Student: A methionine sits in the middle of this site, on a helix of a bacterial response regulator. What surrounds it? Here are the target and a 68-residue minibinder.

Target: MILAIVDDMIFRGKVEEAAKQMGTPLTIAADAEAALRPGQGWSRVLIDLNLSGGDVVAMIRRLREAHPDVPVVGYCSHVQQNLKTQALEAGCTTVLPRSAFVQQLPELLSVETPPNIPE

Starting binder: MTKLEKKMQVNSEHHERKARIIAYGNARLAAARARGDSPEELQRIADRRDRAKSRNYKVSLREFKALN

A model of the two together, with the target as the first chain:
């Protein structure tokens, strides 16, 4: 199960539509509390680093503590270098500009990351 | 106004309302901390802020989906 933490209505729609077209099970939440519930298993977490209403860096630290093996992919504006650095330091696996995130949605929403097949 | 323009307006108003809710609630928390208010009072203020955020999200999502 992939978790997308986003409260922007436009971006929520883009992620939801991409997952629908790929047939990928997706959970969308407006904040990180859904991700922090015990017993939840996530294969990947996608998070809008401009999620307002809190300290997103602190939320990422909590996510990493609760799910140490789950990749966390954040996105923000390409000009937000301080936020990017803080998110990586907090435990994001990757931080993408918003345009690159949209371009990579099909890959990010794959049910499983396929192994690199030698051919 | 097009359906896309209406959706963009709903989204913009959602973010504006959210920013105001957060700023107001955080200002109230800062004032309560400066007064030395009890942990219970701080929690009540935070809960009001968080309930207002939740209402704003739910209303905004409902309006957004109604434009589909």
């Amino acid at each position: 199960m992939i978790l997308a933490i986003v409260d922007d209505m436009i971006f929520r729609g883009k992620v939801e539509e991409a997952a629908k077209q790929m047939g990928t099970p997706l959970t969308i939440a407006a904040d990180a509390e859904a991700a922090l519930r015990p017993g939840q298993g996530w294969s990947r977490v996608l998070i809008d680093l401009n999620l307002s209403g809190g300290d997103v860096v602190a939320m990422i630290r909590r996510l990493r503590e609760a799910h140490p093996d789950v990749p966390v992919v954040g996105y923000c504006s390409h000009v937000q270098q301080n936020l990017k650095t803080q998110a990586l330091e907090a435990g994001c696996t990757t931080v993408l500009p918003r345009s690159a995130f949209v371009q990579q949605l099909p890959e990010l929403l794959s049910v499983e990351t396929p192994p690199n097949i030698p051919e | 106004m097009t359906k896309l323009e209406k959706k963009m307006q709903v989204n913009s108003e959602h973010h504006e309302r959210k920013a105001r809710i957060i700023a107001y609630g955080n200002a109230r928390l800062a004032a309560a901390r400066a007064r030395g208010d009890s942990p219970e009072e701080l929690q009540r203020i935070a809960d009001r802020r968080d309930r207002a955020k939740s209402r704003n999200y739910k209303v905004s999502l409902r309006e957004f989906k109604a434009l589909n």

Tutor: Target Met9 and Ile10 form a greasy patch, flanked by acidic Asp7 and Asp8 in a loop and Arg12 and Glu16 along the helix. Ala30 and Ser52 lie in other loops. The binder meets them with two helices. All structures and binding effects here are computed, not measured.

Student: Binder Met8 grazes target Ile10, and binder Phe64 rests on Met9 and Ile10. Would Met8→Ala + Phe64→Leu hurt the predicted grip?

Tutor: Yes, badly, and no reliable pose emerges. Both side chains shrink, probably uncovering the greasy patch, but their effects can't be separated.

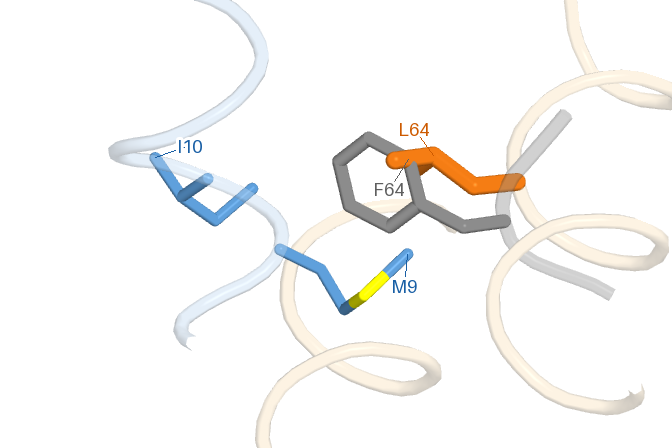
Phe64→Leu beside target Met9 and Ile10, with the old side chain gray, the new one orange and target residues blue. In every panel, a dashed line is a polar contact in that particular model; the text follows the consensus of the predictions, so the two can differ.

Student: Does Phe64→Asn, at that same patch, help or hurt?

Tutor: It hurts in the prediction. Asn64 keeps target Met9 but loses Ile10, although binder His14 gains a hydrogen bond to Asp7. A small polar amide is probably poor cover for hydrophobic side chains.

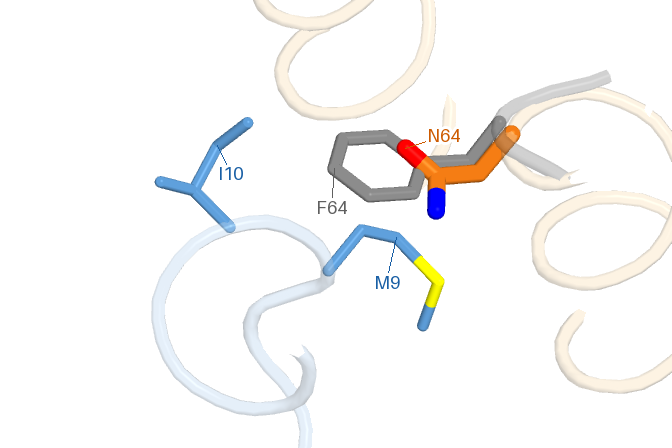
Phe64→Asn with target Met9 and Ile10.

Student: Binder Lys7 has no lasting target contact. Could Lys7→Pro boost predicted affinity?

Tutor: No, it likely reduces it. Pro7 only brushes target Ile10. Proline lacks a backbone amide hydrogen, so it may disturb the first helix.

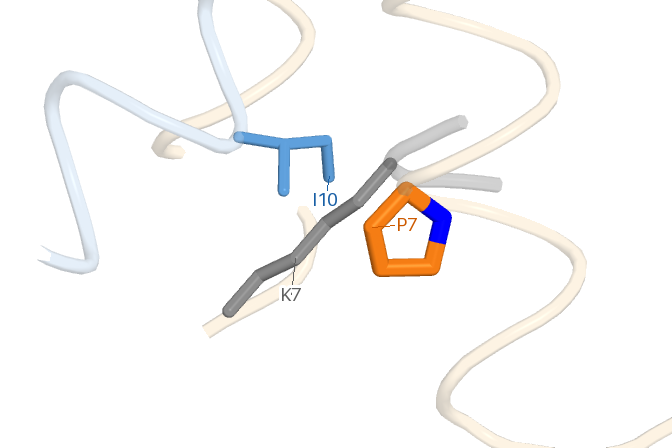
Lys7→Pro near target Ile10.

Student: Binder Tyr57 lies against target Asp7, Met9 and Ala30 and hydrogen-bonds to Arg12. Would Tyr57→Met loosen the modelled hold?

Tutor: Yes, it should weaken it. Met57 touches Met9, Arg12 and Ala30, but the Asp7 contact and the hydrogen bond go. A flexible chain seems a poor substitute for a broad ring with a polar group.

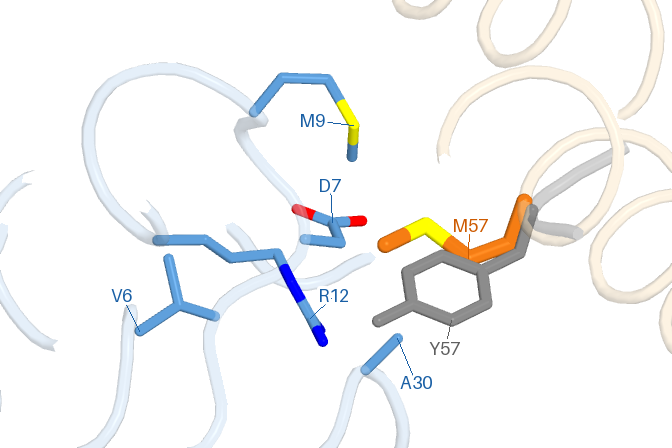
Tyr57→Met among target Asp7, Met9, Arg12 and Ala30.

Student: With those same starting contacts, does Tyr57→Glu + Phe64→Tyr help or hurt?

Tutor: It hurts greatly in the prediction, leaving no trustworthy pose. Glutamate removes a ring and may repel target Asp7, though the other mutation could contribute.

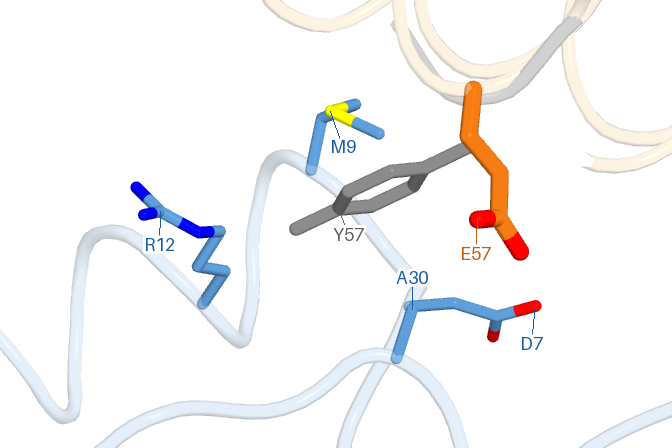
Tyr57→Glu, overlaid on the earlier pose, with target Asp7, Met9, Arg12 and Ala30.

Student: Binder Leu61 leans on target Met9 and Arg12. Could Leu61→Tyr strengthen computed binding?

Tutor: Yes, it likely does, and this mutant becomes the current lead. Tyr61 keeps those contacts and hydrogen-bonds to target Glu16. Binder His15 gains a bond to Ser52, and binder Lys18 to the Ala30 backbone, while binder Lys65 no longer crowds the like-charged Arg12. The hydroxyl's reach and the eased repulsion may both help.

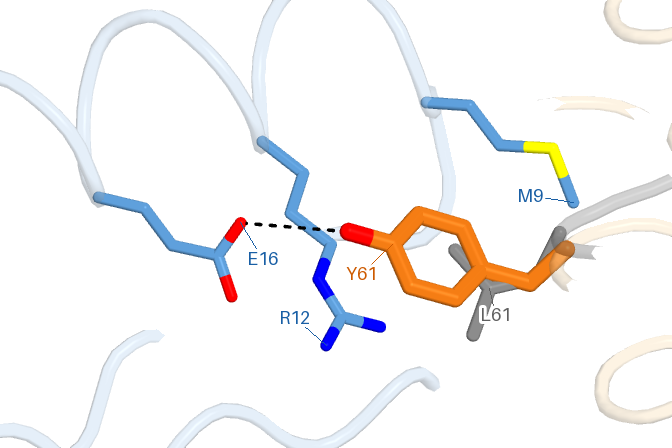
Leu61→Tyr with target Met9, Arg12 and Glu16.

Student: Binder His14 touches target Asp7 and Met9 and hydrogen-bonds to the Asp7 backbone; Phe64 still covers Met9 and Ile10. Would His14→Phe + Phe64→Tyr hurt the predicted grip?

Tutor: Yes, it is expected to weaken. Phe14 keeps the packing without the hydrogen bond, and Tyr64 loses Ile10. The new bonds from binder His15 and Lys18 also vanish. This mutant alone can't tell us which mutation is responsible.

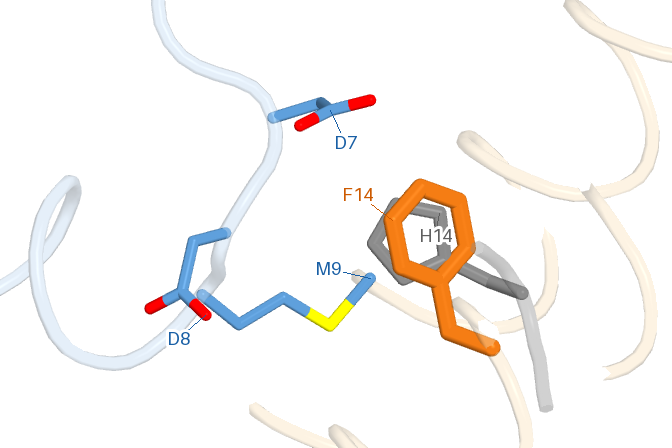
His14→Phe with target Asp7, Asp8 and Met9.

Student: Does Phe64→Tyr by itself, over target Met9 and Ile10, help or hurt?

Tutor: It hurts heavily in the prediction. Tyr64 keeps both contacts, and binder Tyr57 gains a bond to the target Val6 backbone, but the bonds to Ser52 and Ala30 disappear again. The contacts hardly explain so large a drop. Since the previous pair fares less badly, Phe14 seems to soften it.

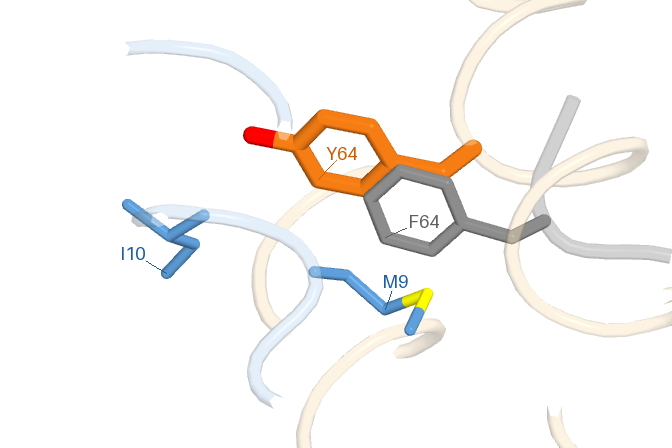
Phe64→Tyr with target Met9 and Ile10.

Student: Binder His14, Tyr57, Tyr61 and Phe64 all surround target Met9. Could His14→Tyr + Tyr57→Leu + Tyr61→Trp + Phe64→Ile boost predicted affinity?

Tutor: No, it likely falls sharply. Tyr14 still touches Asp7 and Met9, but the others touch only Met9, and the hydrogen bonds to the Asp7 backbone, Arg12 and Glu16 are gone. Covering the methionine without its neighbours appears insufficient.

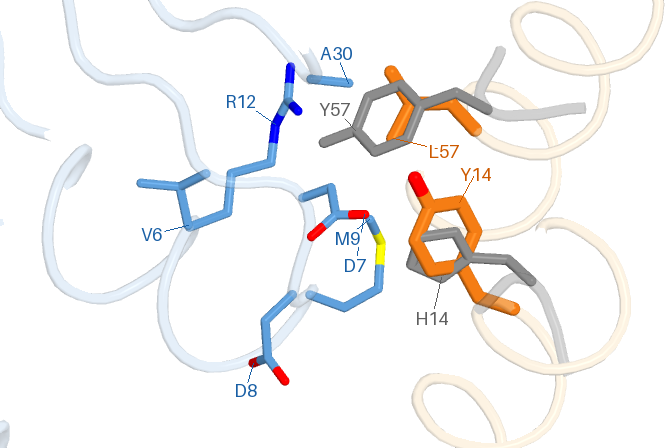
Tyr57→Leu and His14→Tyr with target Asp7, Met9, Arg12 and Ala30.

Student: Binder His14 bonds to the target Asp7 backbone, and Tyr61 to Glu16. Would His14→Phe + Tyr61→Val weaken modelled binding?

Tutor: No, it should improve it, making this the current lead. Both hydrogen bonds go, as do those from His15 to Ser52 and Lys18 to Ala30. Yet Phe14 packs against Asp7 and Met9, Val61 against Met9 and Arg12, and binder Ser60 now meets Met9. Binder Lys65 forms a salt bridge with Glu16, despite nearing Arg12 again. Perhaps the smaller valine lets the second helix settle differently, but the credit belongs to the pair.

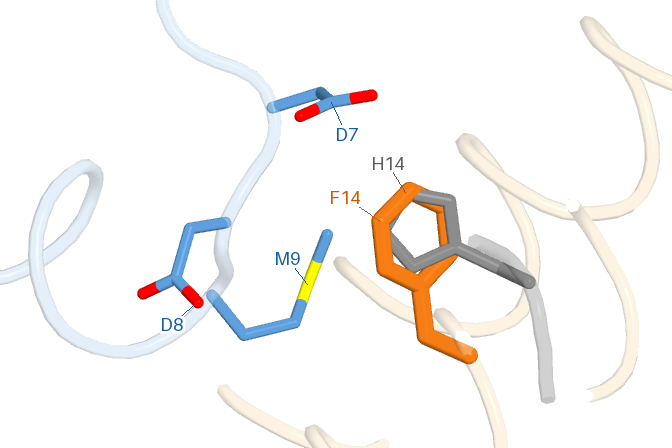
His14→Phe beside target Asp7, Asp8 and Met9.

Student: Binder Met8 and Glu63 have no stable target contacts here. Tyr57 spans target Asp7, Met9, Arg12 and Ala30, and Phe64 covers Met9 and Ile10. Does Met8→Glu + Tyr57→Trp + Glu63→Ile + Phe64→Tyr help or hurt?

Tutor: It helps in the prediction, and the current lead takes on all four. Trp57 gives up Met9 and the hydrogen bond to Arg12, but lies against Asp7, Arg12 and Ala30 and bonds to the Asp7 backbone. Tyr64 retains Met9 and Ile10, while Glu8 and Ile63 make no lasting contact. The indole, a broad ring with an NH donor, plausibly suits this spot, though its effect isn't isolated. Tyr64, costly earlier, is tolerated in this company.

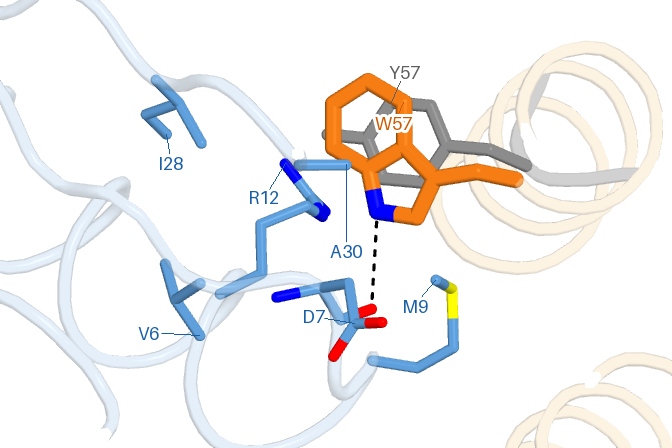
Tyr57→Trp among target Asp7, Met9, Arg12 and Ala30.

Student: Binder Phe14 touches target Asp7 and Met9, Ile22 skims Ser52 and Gly53, Ser60 meets Met9, and Lys65 pairs with Glu16. Could Phe14→Ile + Ile22→Val + Ser60→Asn + Lys65→Met raise predicted affinity?

Tutor: No, it likely drops steeply, with no dependable pose. Losing the ring beside Met9 or the charge facing Glu16 could each matter.

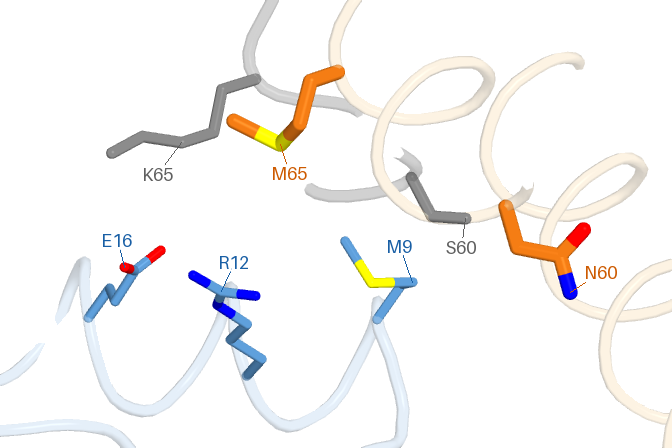
Lys65→Met and Ser60→Asn with target Met9, Arg12 and Glu16.

Student: Given how lightly binder Ile22 touches target Ser52 and Gly53, would Ile22→Ser hurt the computed grip?

Tutor: Yes, severely, and the binder can't be placed with confidence. Such faint contacts don't explain that. Isoleucine may instead support the binder's own fold.

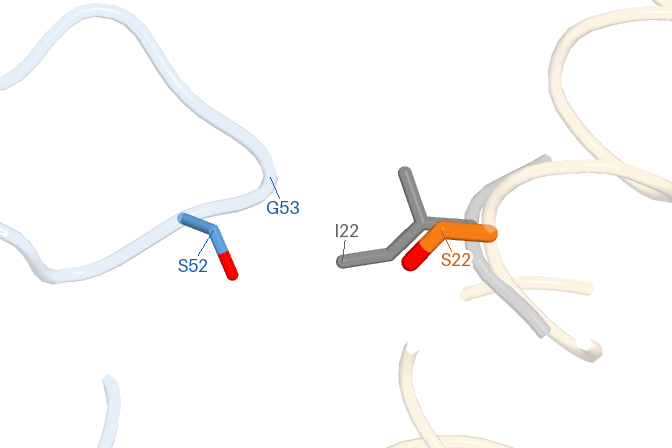
Ile22→Ser, overlaid on the earlier pose, near target Ser52 and Gly53.

Student: Binder Val10 grazes target Met9, Lys18 forms a salt bridge with Asp7, Ser60 touches Met9, and Val61 touches Met9 and Arg12. Does Val10→Tyr + Lys18→Tyr + Ser60→Met + Val61→Trp help or hurt?

Tutor: It hurts greatly in the prediction, and no convincing pose remains. The added bulk may crowd Met9, and tyrosine cannot supply the positive charge facing Asp7.

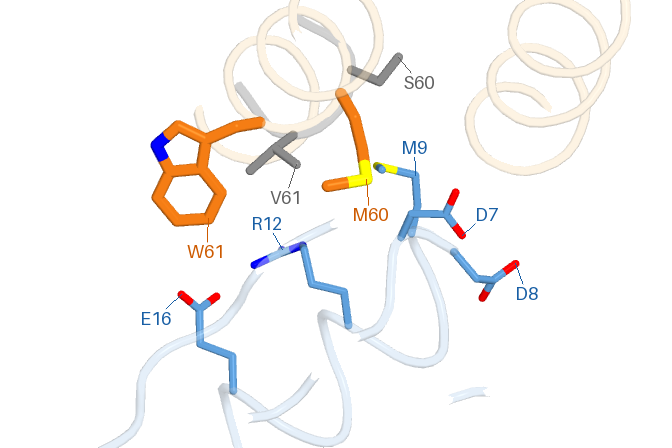
Val61→Trp and Ser60→Met, overlaid on the earlier pose, with target Met9, Arg12 and Glu16.

Student: Binder Phe14 rests on target Asp7 and Met9, and Lys53 just reaches Ser52. Could Phe14→Arg + Lys53→Arg tighten modelled binding?

Tutor: No, it likely weakens drastically, without a credible pose. Arginine might seem suited to Asp7, but at position 14 it also puts a charge beside greasy Met9. That is the likelier cause, though both mutations come together.

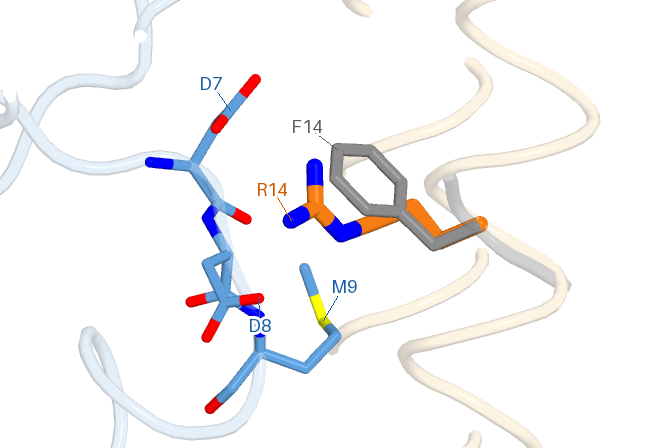
Phe14→Arg, overlaid on the earlier pose, with target Asp7, Asp8 and Met9.

Student: Binder Phe14, Lys18 and Trp57 all engage target Asp7, and Tyr64 covers Met9 and Ile10. Would Phe14→Tyr + Lys18→Arg + Trp57→Phe + Tyr64→Phe hurt the predicted grip?

Tutor: Yes, it should weaken it, despite new polar contacts. Tyr14 bonds to the Asp7 backbone. Arg18 keeps the Asp7 salt bridge, hydrogen-bonds to target Ala30 and Ser52, and joins binder Lys53 in pairing with target Asp31. Phe64 keeps its patch, but Phe57 exchanges Asp7 for Met9. Exposed polar contacts compete with water, so they may not repay the loss of the indole.

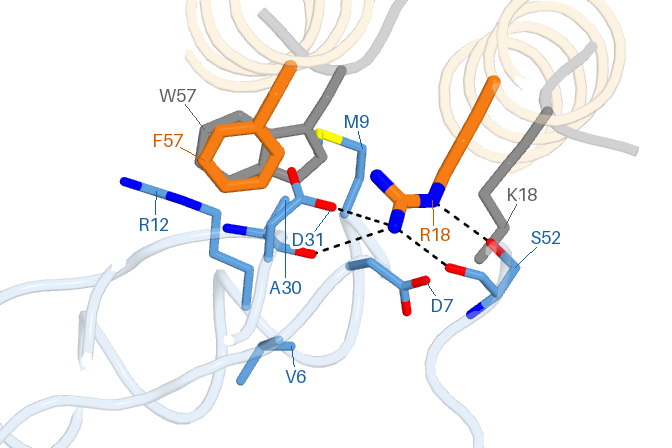
Trp57→Phe and Lys18→Arg with target Asp7, Met9, Arg12, Ala30, Asp31 and Ser52.

Student: Binder Trp57 lies across target Asp7, Arg12 and Ala30. Does Trp57→Asn help or hurt?

Tutor: It hurts a great deal in the prediction. Asn57 only skims those residues and Met9, and the backbone hydrogen bond is lost. Asparagine has a donor but is probably too small to fill the space.

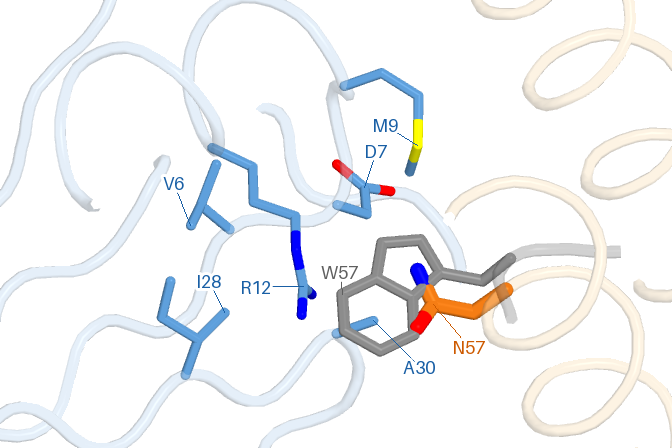
Trp57→Asn among target Asp7, Met9, Arg12 and Ala30.

Student: Binder Asn11 hydrogen-bonds to target Asp8 and the Met9 backbone. Phe14 touches Asp7 and Met9, while Lys18 and Lys65 pair with Asp7 and Glu16. Could Asn11→Gly + Phe14→Leu + Lys18→Arg + Lys65→Arg boost predicted affinity?

Tutor: No, it likely reduces it greatly, and the pose becomes uncertain. The charges are preserved, so suspicion falls on the lost ring and on glycine, which removes Asn11's bonds and can loosen a helix.

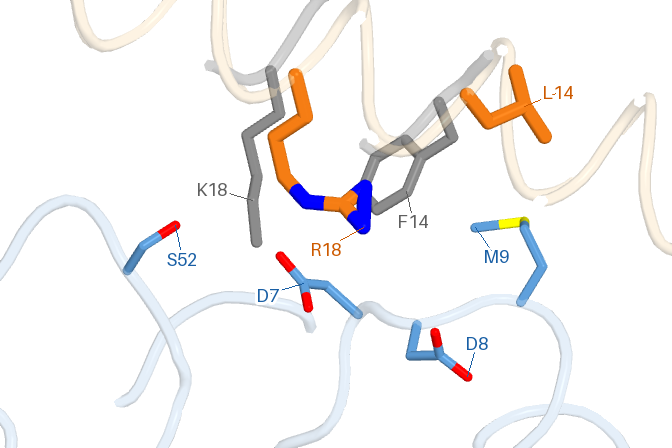
Lys18→Arg and Phe14→Leu, overlaid on the earlier pose, with target Asp7, Asp8, Met9 and Ser52.

Student: Which design comes out best overall?

Tutor: The current lead, which differs from the start by Met8→Glu + His14→Phe + Tyr57→Trp + Leu61→Val + Glu63→Ile + Phe64→Tyr. Its predicted binding is far better, and its interface is modelled with confidence.

Final binder: MTKLEKKEQVNSEFHERKARIIAYGNARLAAARARGDSPEELQRIADRRDRAKSRNWKVSVRIYKALN

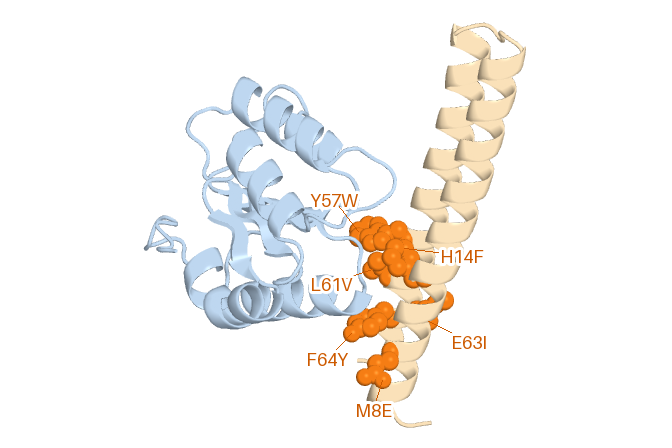
The whole final complex, with the target pale blue, the binder pale orange and side chains that differ from the start as orange spheres.

Student: So what does this target want from a binder?

Tutor: The predictions favor enclosing target Met9 while also holding its neighbours. That means aromatic rings at binder positions 14 and 64, with small Ser60 and Val61 alongside. Whether tyrosine suits 64 depends on the other residues, and tyrosine can also serve at 61. Position 57 favors a large ring with a hydrogen-bond donor, spanning target Asp7, Arg12 and Ala30.

Around that core, the best design uses Asn11 and His15 to hydrogen-bond to target Asp8, and Lys18 and Lys65 to pair with Asp7 and Glu16, though none of these is tested alone. The predictions argue against small polar residues at binder positions 22, 57 and 64, proline at 7, and combinations that strip the rings or pile bulk around Met9. Extra hydrogen bonds alone are no guarantee of better predicted binding.